The target is the type II restriction enzyme MthTI from Methanothermobacter thermautotrophicus: MSNLLQAIMNIKSIQERNLGSYKGVQDSKNRMNQMGVTLEVFLKDAFCNTFDIENKDLVYSEYFSYLGNQNNPPDMILKGGDAVEVKKITGIKTSIQLNSSYPKSKLFVSDSRITEACKNCEDWEVKDIIYAIGTIPNRVLKLMFFVYGDCYAASPSIYQRIVEEVKGGLHSTGLEFSETNELGRINRVDPLGITDLRVRGMWIIKHPIKVFKNIIPPESIKNNNFNLIALMKAEKYKQFPKKDRKRIEAEDNIEVTDVKIKDPDNPAKLLDSVLVRYDEI

The starting binder is a nanobody, numbered sequentially along its chain: EVQLVESGGGVVQPGGSLRLSCAASGFTFKSYWMSWVRQAPGKGPEWVSRISGKGSYTLYADSVKGRFTISRDNSKNTLYLQMNSLRPEDTALYYCARWIYGDTFDQSSSQGTLVTVSS

Predicted complex (target, then binder):
Amino acid sequence: MSNLLQAIMNIKSIQERNLGSYKGVQDSKNRMNQMGVTLEVFLKDAFCNTFDIENKDLVYSEYFSYLGNQNNPPDMILKGGDAVEVKKITGIKTSIQLNSSYPKSKLFVSDSRITEACKNCEDWEVKDIIYAIGTIPNRVLKLMFFVYGDCYAASPSIYQRIVEEVKGGLHSTGLEFSETNELGRINRVDPLGITDLRVRGMWIIKHPIKVFKNIIPPESIKNNNFNLIALMKAEKYKQFPKKDRKRIEAEDNIEVTDVKIKDPDNPAKLLDSVLVRYDEI
Amino acid sequence: EVQLVESGGGVVQPGGSLRLSCAASGFTFKSYWMSWVRQAPGKGPEWVSRISGKGSYTLYADSVKGRFTISRDNSKNTLYLQMNSLRPEDTALYYCARWIYGDTFDQSSSQGTLVTVSS
């Protein structure tokens, strides 16, 4: 049974063995998206401790109940554990693209964007979701940020209100709309009737470094060769096995600290949270 | 109950040195970043220095960089500030605080220690 604390320890181990060439895994077959595929393989290996193993798929099948495709969230589900959504970005100033799904505080089995295979991979109704965001300038992983959805995204009702307001505005235009799960769809808009317009929300979210700058001093990350940061609610941290918590807390070069974050649903409230940091200076 | 007790302040001539201590109790000391904050007469609080829970990160305001050194001993639940090359503008009430969010300082149990730098 793997979890985020185990993944952090495995990343630390591989980084300390000076295997810098792994950051640019050269065996990736998707040349246009090498870093994205490389980051997903890096993260699977982090959860499974399979960085140096040739037949990884057998080990992956022991640790993951679901491995996704590029078109549907999530990218992976740990057996009996969290869902993980992987995002690759080249810098901290670039907003993270979430496509047509607003960000999720939790993953629900009822979410329309997940596959039937994902719905049926376990007996589940709701899971915590980790946004695993790798910042990879020039093919070098400089920042690995793990943030749980309930630290980062608002409740669904916040986003759903906006969707309903936009749909309402589109319908007030007097155009004929067809039924759709999207914001809107207008068929046959040209004289030949061969063009349809699809209106979709393309959601983006700020990089967590910018969102959580009040608990991550810029000077503490600016000149490091590698930064690993994980953010979760204090109650989530306590749910990890005590063995895993004690192991990570004992590491001299891992900072496990109690912090507060603004509640995504109400910025007047602060939530008890745990920030885990491992950085190569 | 969170308690932070500062000591080590006093009167010193320009160019002198002092070492401040902050004894912490009522919370898991090593789980918190800690700050030194100072307040000069008639001014608002000014952040001086910050240290991470295990000491991996030390940060300084530009006005004290190179002269002050923050440290901690987690076995004694104690935070330190070594102040060298003191200047009259360093005169202030110094206190320690837990740092948990932004520029907000948690000083609910802090009394401070006075540092006076004068000829």
């Amino acid at each position: 049974m793997s979890n985020l604390l185990q993944a952090i320890m495995n990343i630390k181990s591989i980084q300390e063995r000076n295997l810098g060439s792994y950051k640019g895994v050269q065996d990736s077959k998707n040349r246009m998206n090498q870093m994205g595929v490389t980051l997903e393989v890096f993260l699977k290996d982090a959860f499974c401790n399979t960085f140096d193993i040739e037949n990884k798929d057998l080990v992956y099948s022991e640790y993951f109940s679901y491995l996704g495709n590029q078109n549907n969230p999530p990218d992976m589900i740990l057996k009996g554990g969290d869902a993980v959504e992987v995002k690759k970005i080249t810098g901290i100033k670039t907003s993270i693209q979430l496509n047509s799904s607003y960000p999720k505080s939790k993953l629900f089995v009822s979410d329309s964007r997940i596959t039937e295979a994902c719905k049926n991979c376990e007996d589940w109704e709701v899971k915590d979701i980790i946004y695993a965001i790798g910042t990879i300038p020039n093919r070098v992983l400089k920042l690995m940020f793990f943030v749980y959805g309930d630290c980062y995204a608002a409740s669904p009702s916040i986003y759903q209100r906006i969707v309903e307001e936009v749909k309402g505005g589109l319908h007030s235009t007097g155009l004929e709309f067809s039924e759709t799960n999207e914001l809107g769809r207008i068929n046959r808009v040209d004289p030949l009737g061969i063009t349809d317009l699809r209106v979709r929300g393309m959601w983006i979210i700020k990089h967590p470094i910018k969102v959580f700058k009040n608990i991550i001093p810029p000077e503490s990350i600016k000149n490091n060769n590698f930064n690993l940061i994980a953010l979760m609610k204090a109650e989530k941290y306590k749910q990890f096995p005590k063995k895993d918590r004690k192991r990570i807390e004992a590491e001299d070069n891992i900072e496990v600290t109690d912090v507060k974050i603004k509640d995504p649903d109400n910025p007047a409230k602060l939530l008890d949270s745990v920030l885990v940091r491992y950085d190569e200076i | 109950e969170v308690q932070l007790v500062e000591s080590g302040g006093g009167v010193v001539q320009p160019g002198g040195s002092l070492r401040l201590s902050c004894a912490a109790s009522g919370f898991t000391f090593k789980s918190y970043w800690m700050s030194w904050v100072r307040q000069a007469p008639g001014k608002g609080p000014e952040w001086v220095s910050r240290i991470s829970g295990k000491g991996s990160y030390t940060l300084y305001a530009d006005s004290v960089k190179g002269r002050f050194t923050i440290s901690r001993d987690n076995s004694k639940n104690t935070l330190y500030l070594q102040m060298n090359s003191l200047r009259p503008e360093d005169t202030a009430l110094y206190y320690c605080a837990r740092w948990i969010y932004g520029d907000t300082f948690d000083q609910s149990s802090s009394q401070g220690t006075l540092v006076t730098v004068s000829s």

Every structure and binding effect I describe was computed, and none is an experimental finding.

We begin with K54T/G102V. The binder's Lys54 hydrogen-bonded to the backbone of target Glu249, Glu251 and Ile254, while Gly102 paired backbones with target Asn214. According to the prediction, this variant bound far worse than its parent, the best design so far. No reliable pose emerged. Threonine may have been too short to stand in for lysine, or valine too bulky for glycine's place.

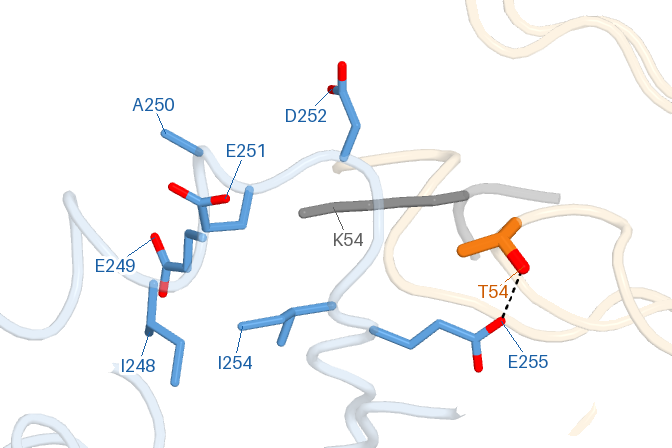
K54T near target Glu249, Glu251 and Glu255, with the old side chain gray, the new one orange and target residues blue. Each close-up shows one of several predicted models, with close polar atoms joined by dashes; the text follows the consensus of the predictions, so the two can differ.

The next step, T104K/F105L, changed two binder residues with no lasting hold on the target. As I read the prediction, it was a slight gain for binding, and this design became the parent. Neither new residue made steady contact either, so the interface offered no explanation.

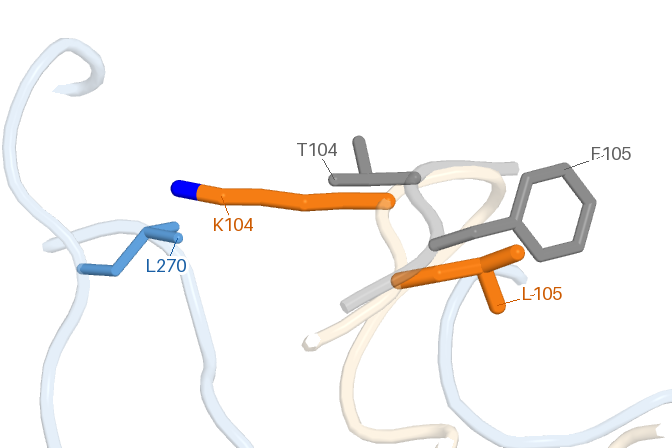
T104K/F105L, with target Leu270.

Then came I100D. The binder's Ile100 lay against target Lys260, and their backbones shared a hydrogen bond. The variant was predicted to stick about as well as the parent, which stayed. Asp100 kept both contacts and also touched target Val259, but formed no salt bridge with the lysine. Backbone pairing, available to either residue, may have mattered more than charge.

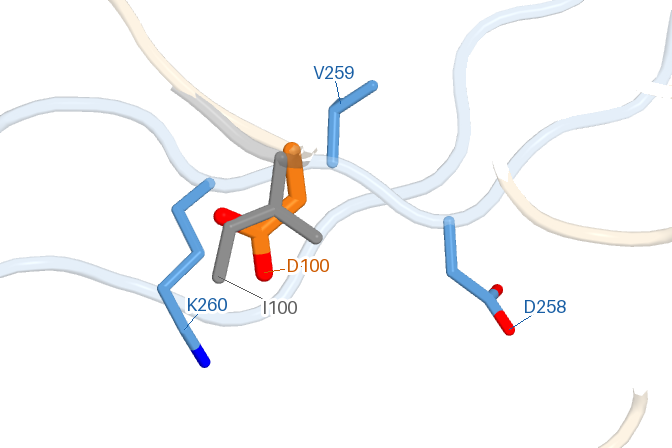
I100D beside target Asp258, Val259 and Lys260.

In K30S/L59Y, the outgoing Lys30 only grazed target Val256, whereas Leu59 rested on target Pro217 and Glu219. With these replacements, predicted affinity rose, and both were carried forward. Ser30 made no steady contact, but Tyr59 lay against target Glu219 and Ser220 and hydrogen-bonded to Asp279. The binder's Trp47 now also met target Glu219, and its Arg50 formed a salt bridge there and touched target Pro217, although binder residues 54, 55 and 57 each lost a contact. I suspect tyrosine's longer reach and hydroxyl helped, but it was never tested alone.

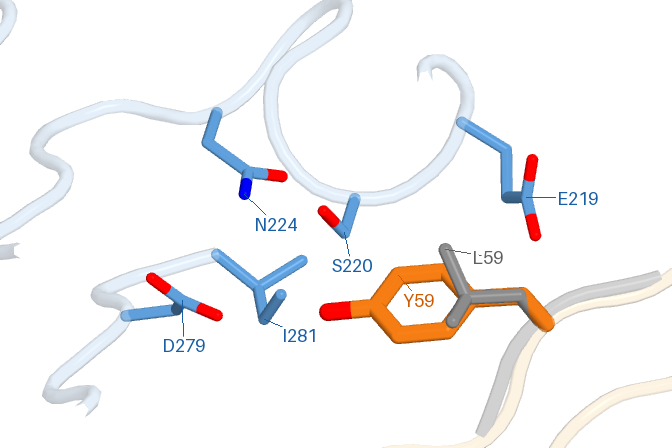
L59Y near target Glu219, Ser220 and Asp279, with the old binder laid onto the new pose.

W33I/Y57H replaced two binder aromatics. Trp33 sat on target Pro217 and Thr257, while Tyr57 touched target Glu255 and hydrogen-bonded to the backbone of Asn253 and Asp279. The modelled complex was likely far looser, so the parent stood. The variant could not be placed with confidence. Perhaps the smaller side chains could no longer span those surfaces, though either might have been responsible.

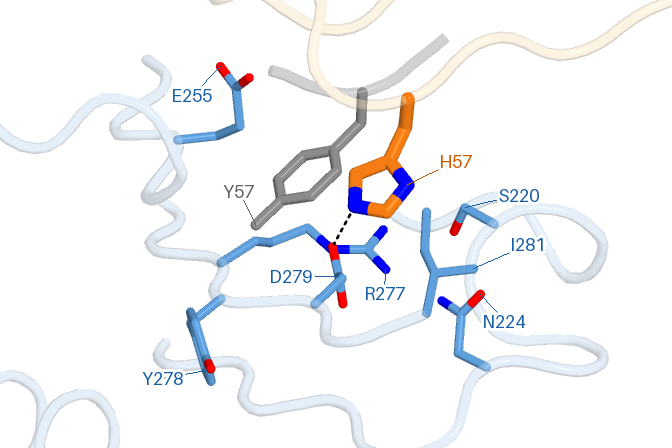
Y57H among target Glu255, Arg277 and Asp279.

S52N/K54I addressed the binder loop around target Glu255. Ser52 hydrogen-bonded to that glutamate, as did the backbone of Lys54, whose side chain reached the target backbone nearby. The prediction put binding far below the parent's, and the pair was dropped. No dependable pose was found. Isoleucine cannot donate lysine's side-chain hydrogen bonds, and asparagine may have crowded the glutamate.

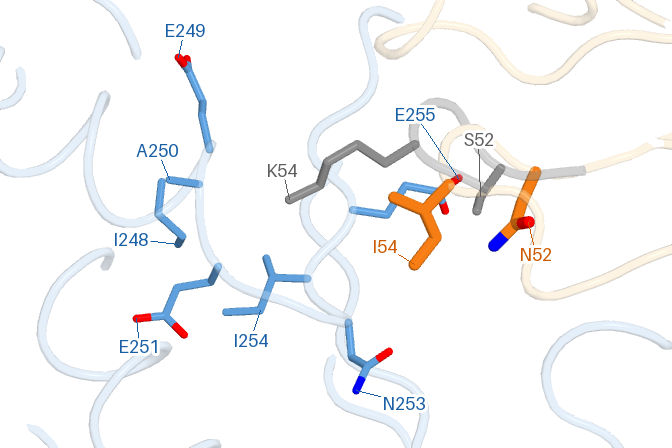
S52N/K54I near target Glu249, Glu251, Ile254 and Glu255.

S30K/L105M restored the binder's lysine at 30 and put methionine at 105, where neither outgoing residue had a steady target partner. The way I see it, this was a predicted gain for binding, and it gave us a new parent. Lys30 and Met105 found no steady partners either, leaving the gain unexplained by contacts.

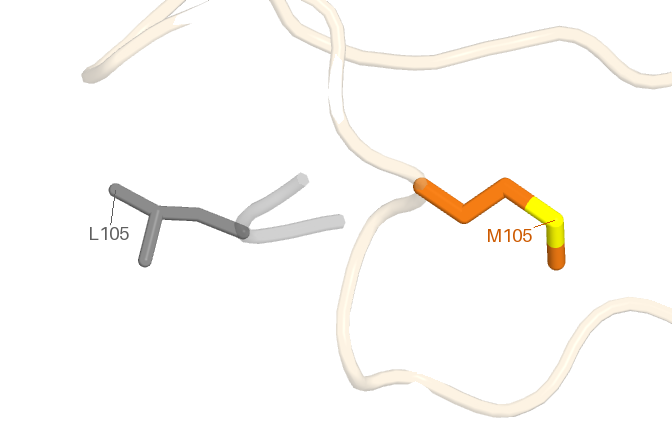
L105M, with the old binder laid onto the new pose and no target residue close enough to draw.

Next was G102N/M105L. The binder's Gly102 had its backbone bond to target Asn214, and Met105 had no regular contact. This variant was expected to stick far worse than the parent and was set aside. Asn102 merely brushed Asn214, and the hydrogen bond was gone, though binder Trp33 picked up target Ser220. Glycine may permit a backbone shape that the bond needs, but Leu105 could share the blame.

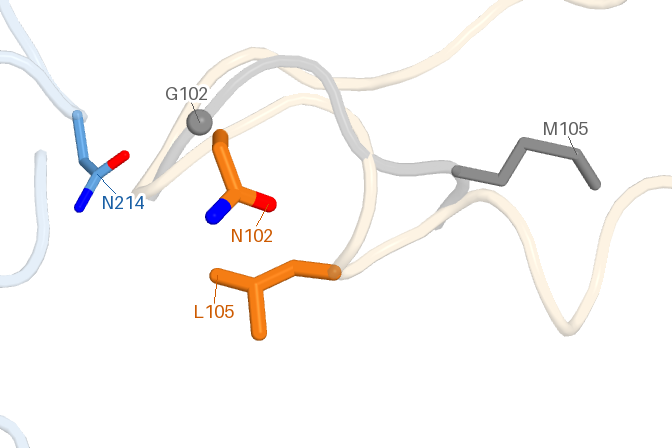
G102N/M105L, with target Asn214.

The following step was S31Y/R50W/S52R/Y59W/Y101D. Ser31 paired backbones with target Asp258, Arg50 and Tyr59 engaged target Glu219, Ser52 bonded to target Glu255, and Tyr101 met target Asn214 and Lys262. With all five replaced, computed affinity fell steeply, and the parent remained. There was no trustworthy pose to inspect. Removing a salt bridge while adding bulk at several contact points was plausibly too much, but I cannot single out a cause.

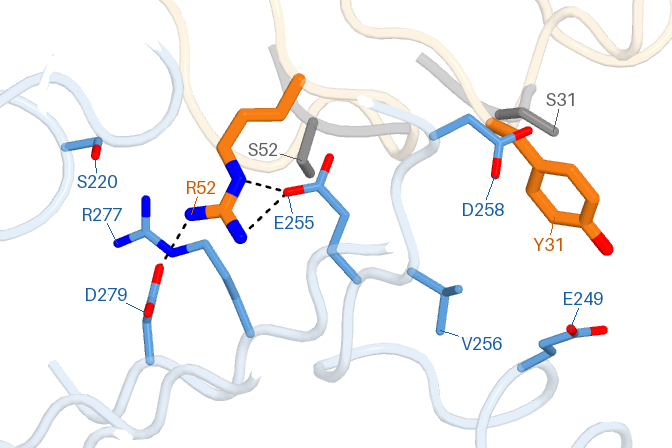
S31Y/S52R near target Glu255, Val256 and Asp258.

In I100F/M105L, the outgoing Ile100 touched target Val259 and Lys260 and paired backbones with the latter, while Met105 lacked a steady partner. The complex was predicted to be much looser than the parent's, and neither replacement was kept. Yet Phe100 preserved those contacts, and binder Trp33 and Tyr57 added target Ser220 and Ile281, respectively. The contacts did not account for the loss.

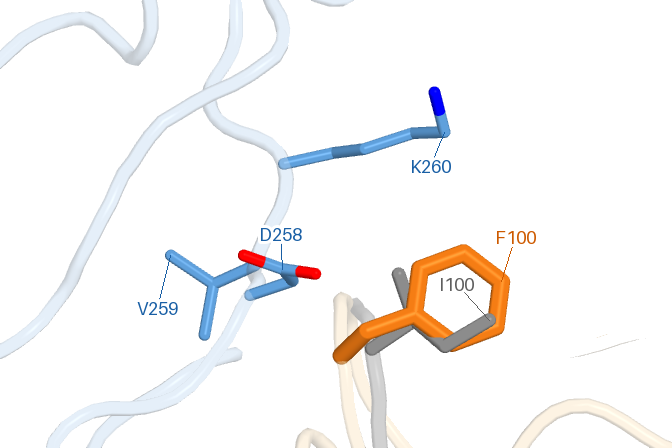
I100F beside target Asp258, Val259 and Lys260.

Now consider K30S/S31K/I100F/K104T/M105F. Of the outgoing residues, only Ser31 and Ile100 steadily engaged the target, along its strand from Asp258 to Lys260. According to the prediction, the variant bound slightly better, and it became the parent. Lys31 kept the backbone bond to target Asp258 and also leaned against it, perhaps helped by their opposite charges. Phe100 held target Lys260 but not Val259, and the other three made no steady contact. No single replacement earned the credit, but Phe100 was evidently tolerable in this company.

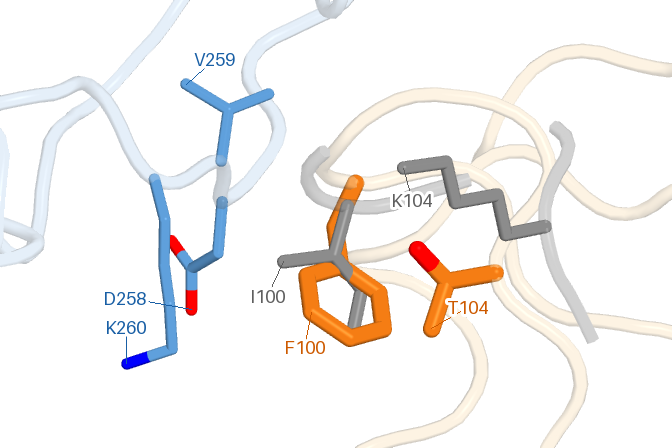
I100F/K104T, with target Asp258, Val259 and Lys260.

G102T changed only the binder glycine that paired with target Asn214. I read the prediction as a large loss for binding, so glycine stayed. The variant had no convincing pose. Threonine, like valine and asparagine, adds a side chain and restricts the backbone, so lost room or flexibility could explain all three results.

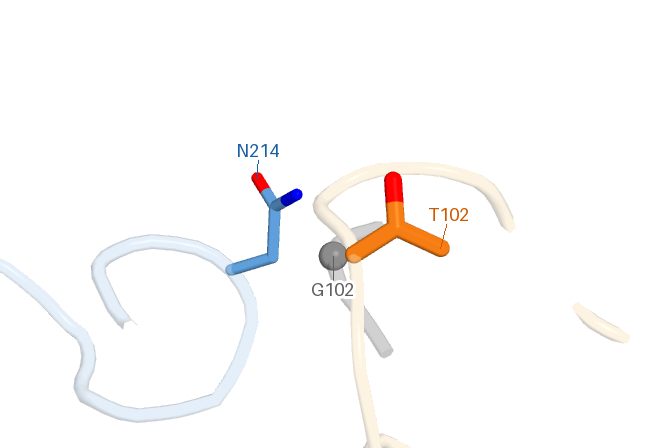
G102T beside target Asn214.

F105M exchanged a binder phenylalanine that had no steady target contact. In the model, the variant stuck about as well as the parent, which was retained. Methionine made no steady contact either, suggesting that these two hydrophobic residues were interchangeable here.

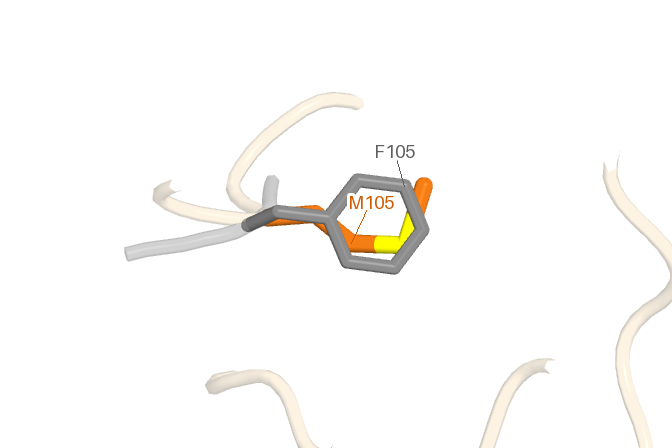
F105M, with no target residue close enough to draw.

T104K added a positive charge at binder Thr104, also without a regular target partner. Predicted affinity slipped slightly, and threonine stayed. Lys104 found no partner, so contacts gave no reason. Its earlier slight gain alongside F105L may have come from that companion or from the different background.

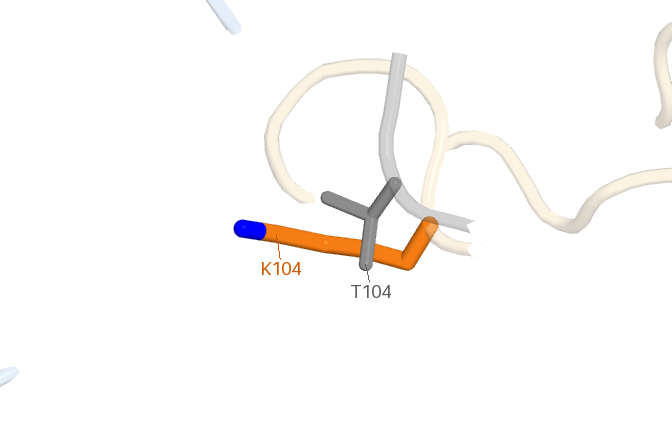
T104K, with no target residue near enough to show.

The best design overall carried K30S/S31K/L59Y/I100F, had a confidently modelled interface, and was predicted to bind far better than the start: EVQLVESGGGVVQPGGSLRLSCAASGFTFSKYWMSWVRQAPGKGPEWVSRISGKGSYTYYADSVKGRFTISRDNSKNTLYLQMNSLRPEDTALYYCARWFYGDTFDQSSSQGTLVTVSS

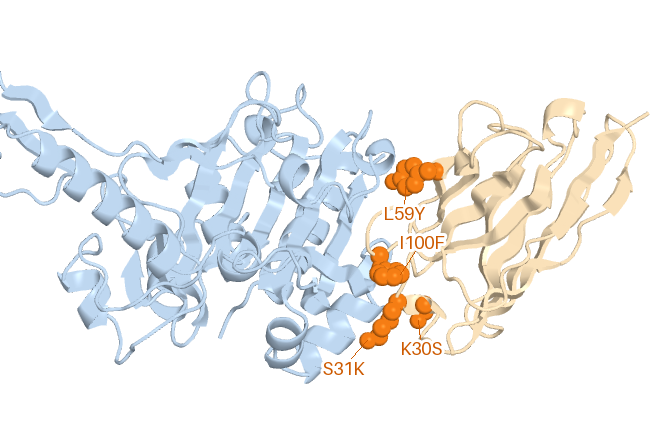
The whole final complex, with the target pale blue, the binder pale orange and side chains that differ from the start as orange spheres.

So what does this target want? The predictions favored backbone pairing from binder positions 31, 100 and 102 to target Asp258, Lys260 and Asn214, respectively. Position 31 accepted serine or lysine, and 100 took isoleucine, aspartate or, depending on context, phenylalanine. At 102, only glycine fared well.

Around the acidic patch at target Glu255, they favored hydrogen-bond donors on the binder: small Ser52 and Ser56, long, positive Lys54, and Tyr57. Along target Asn214 to Ser220, they favored the binder's aromatic Trp33, Trp47, Tyr59, Trp99 and Tyr101, with Arg50 answering target Glu219. Some of these were never varied and the rest changed only in groups, so their individual importance is inferred.

On these predictions, avoid a side chain at binder position 102, trading Lys54 for a short branched residue, enlarging Ser52, or shrinking Trp33 and Tyr57 together. And judge positions 30, 104 and 105 in context, because changes there shifted predicted binding without any steady contact with the target.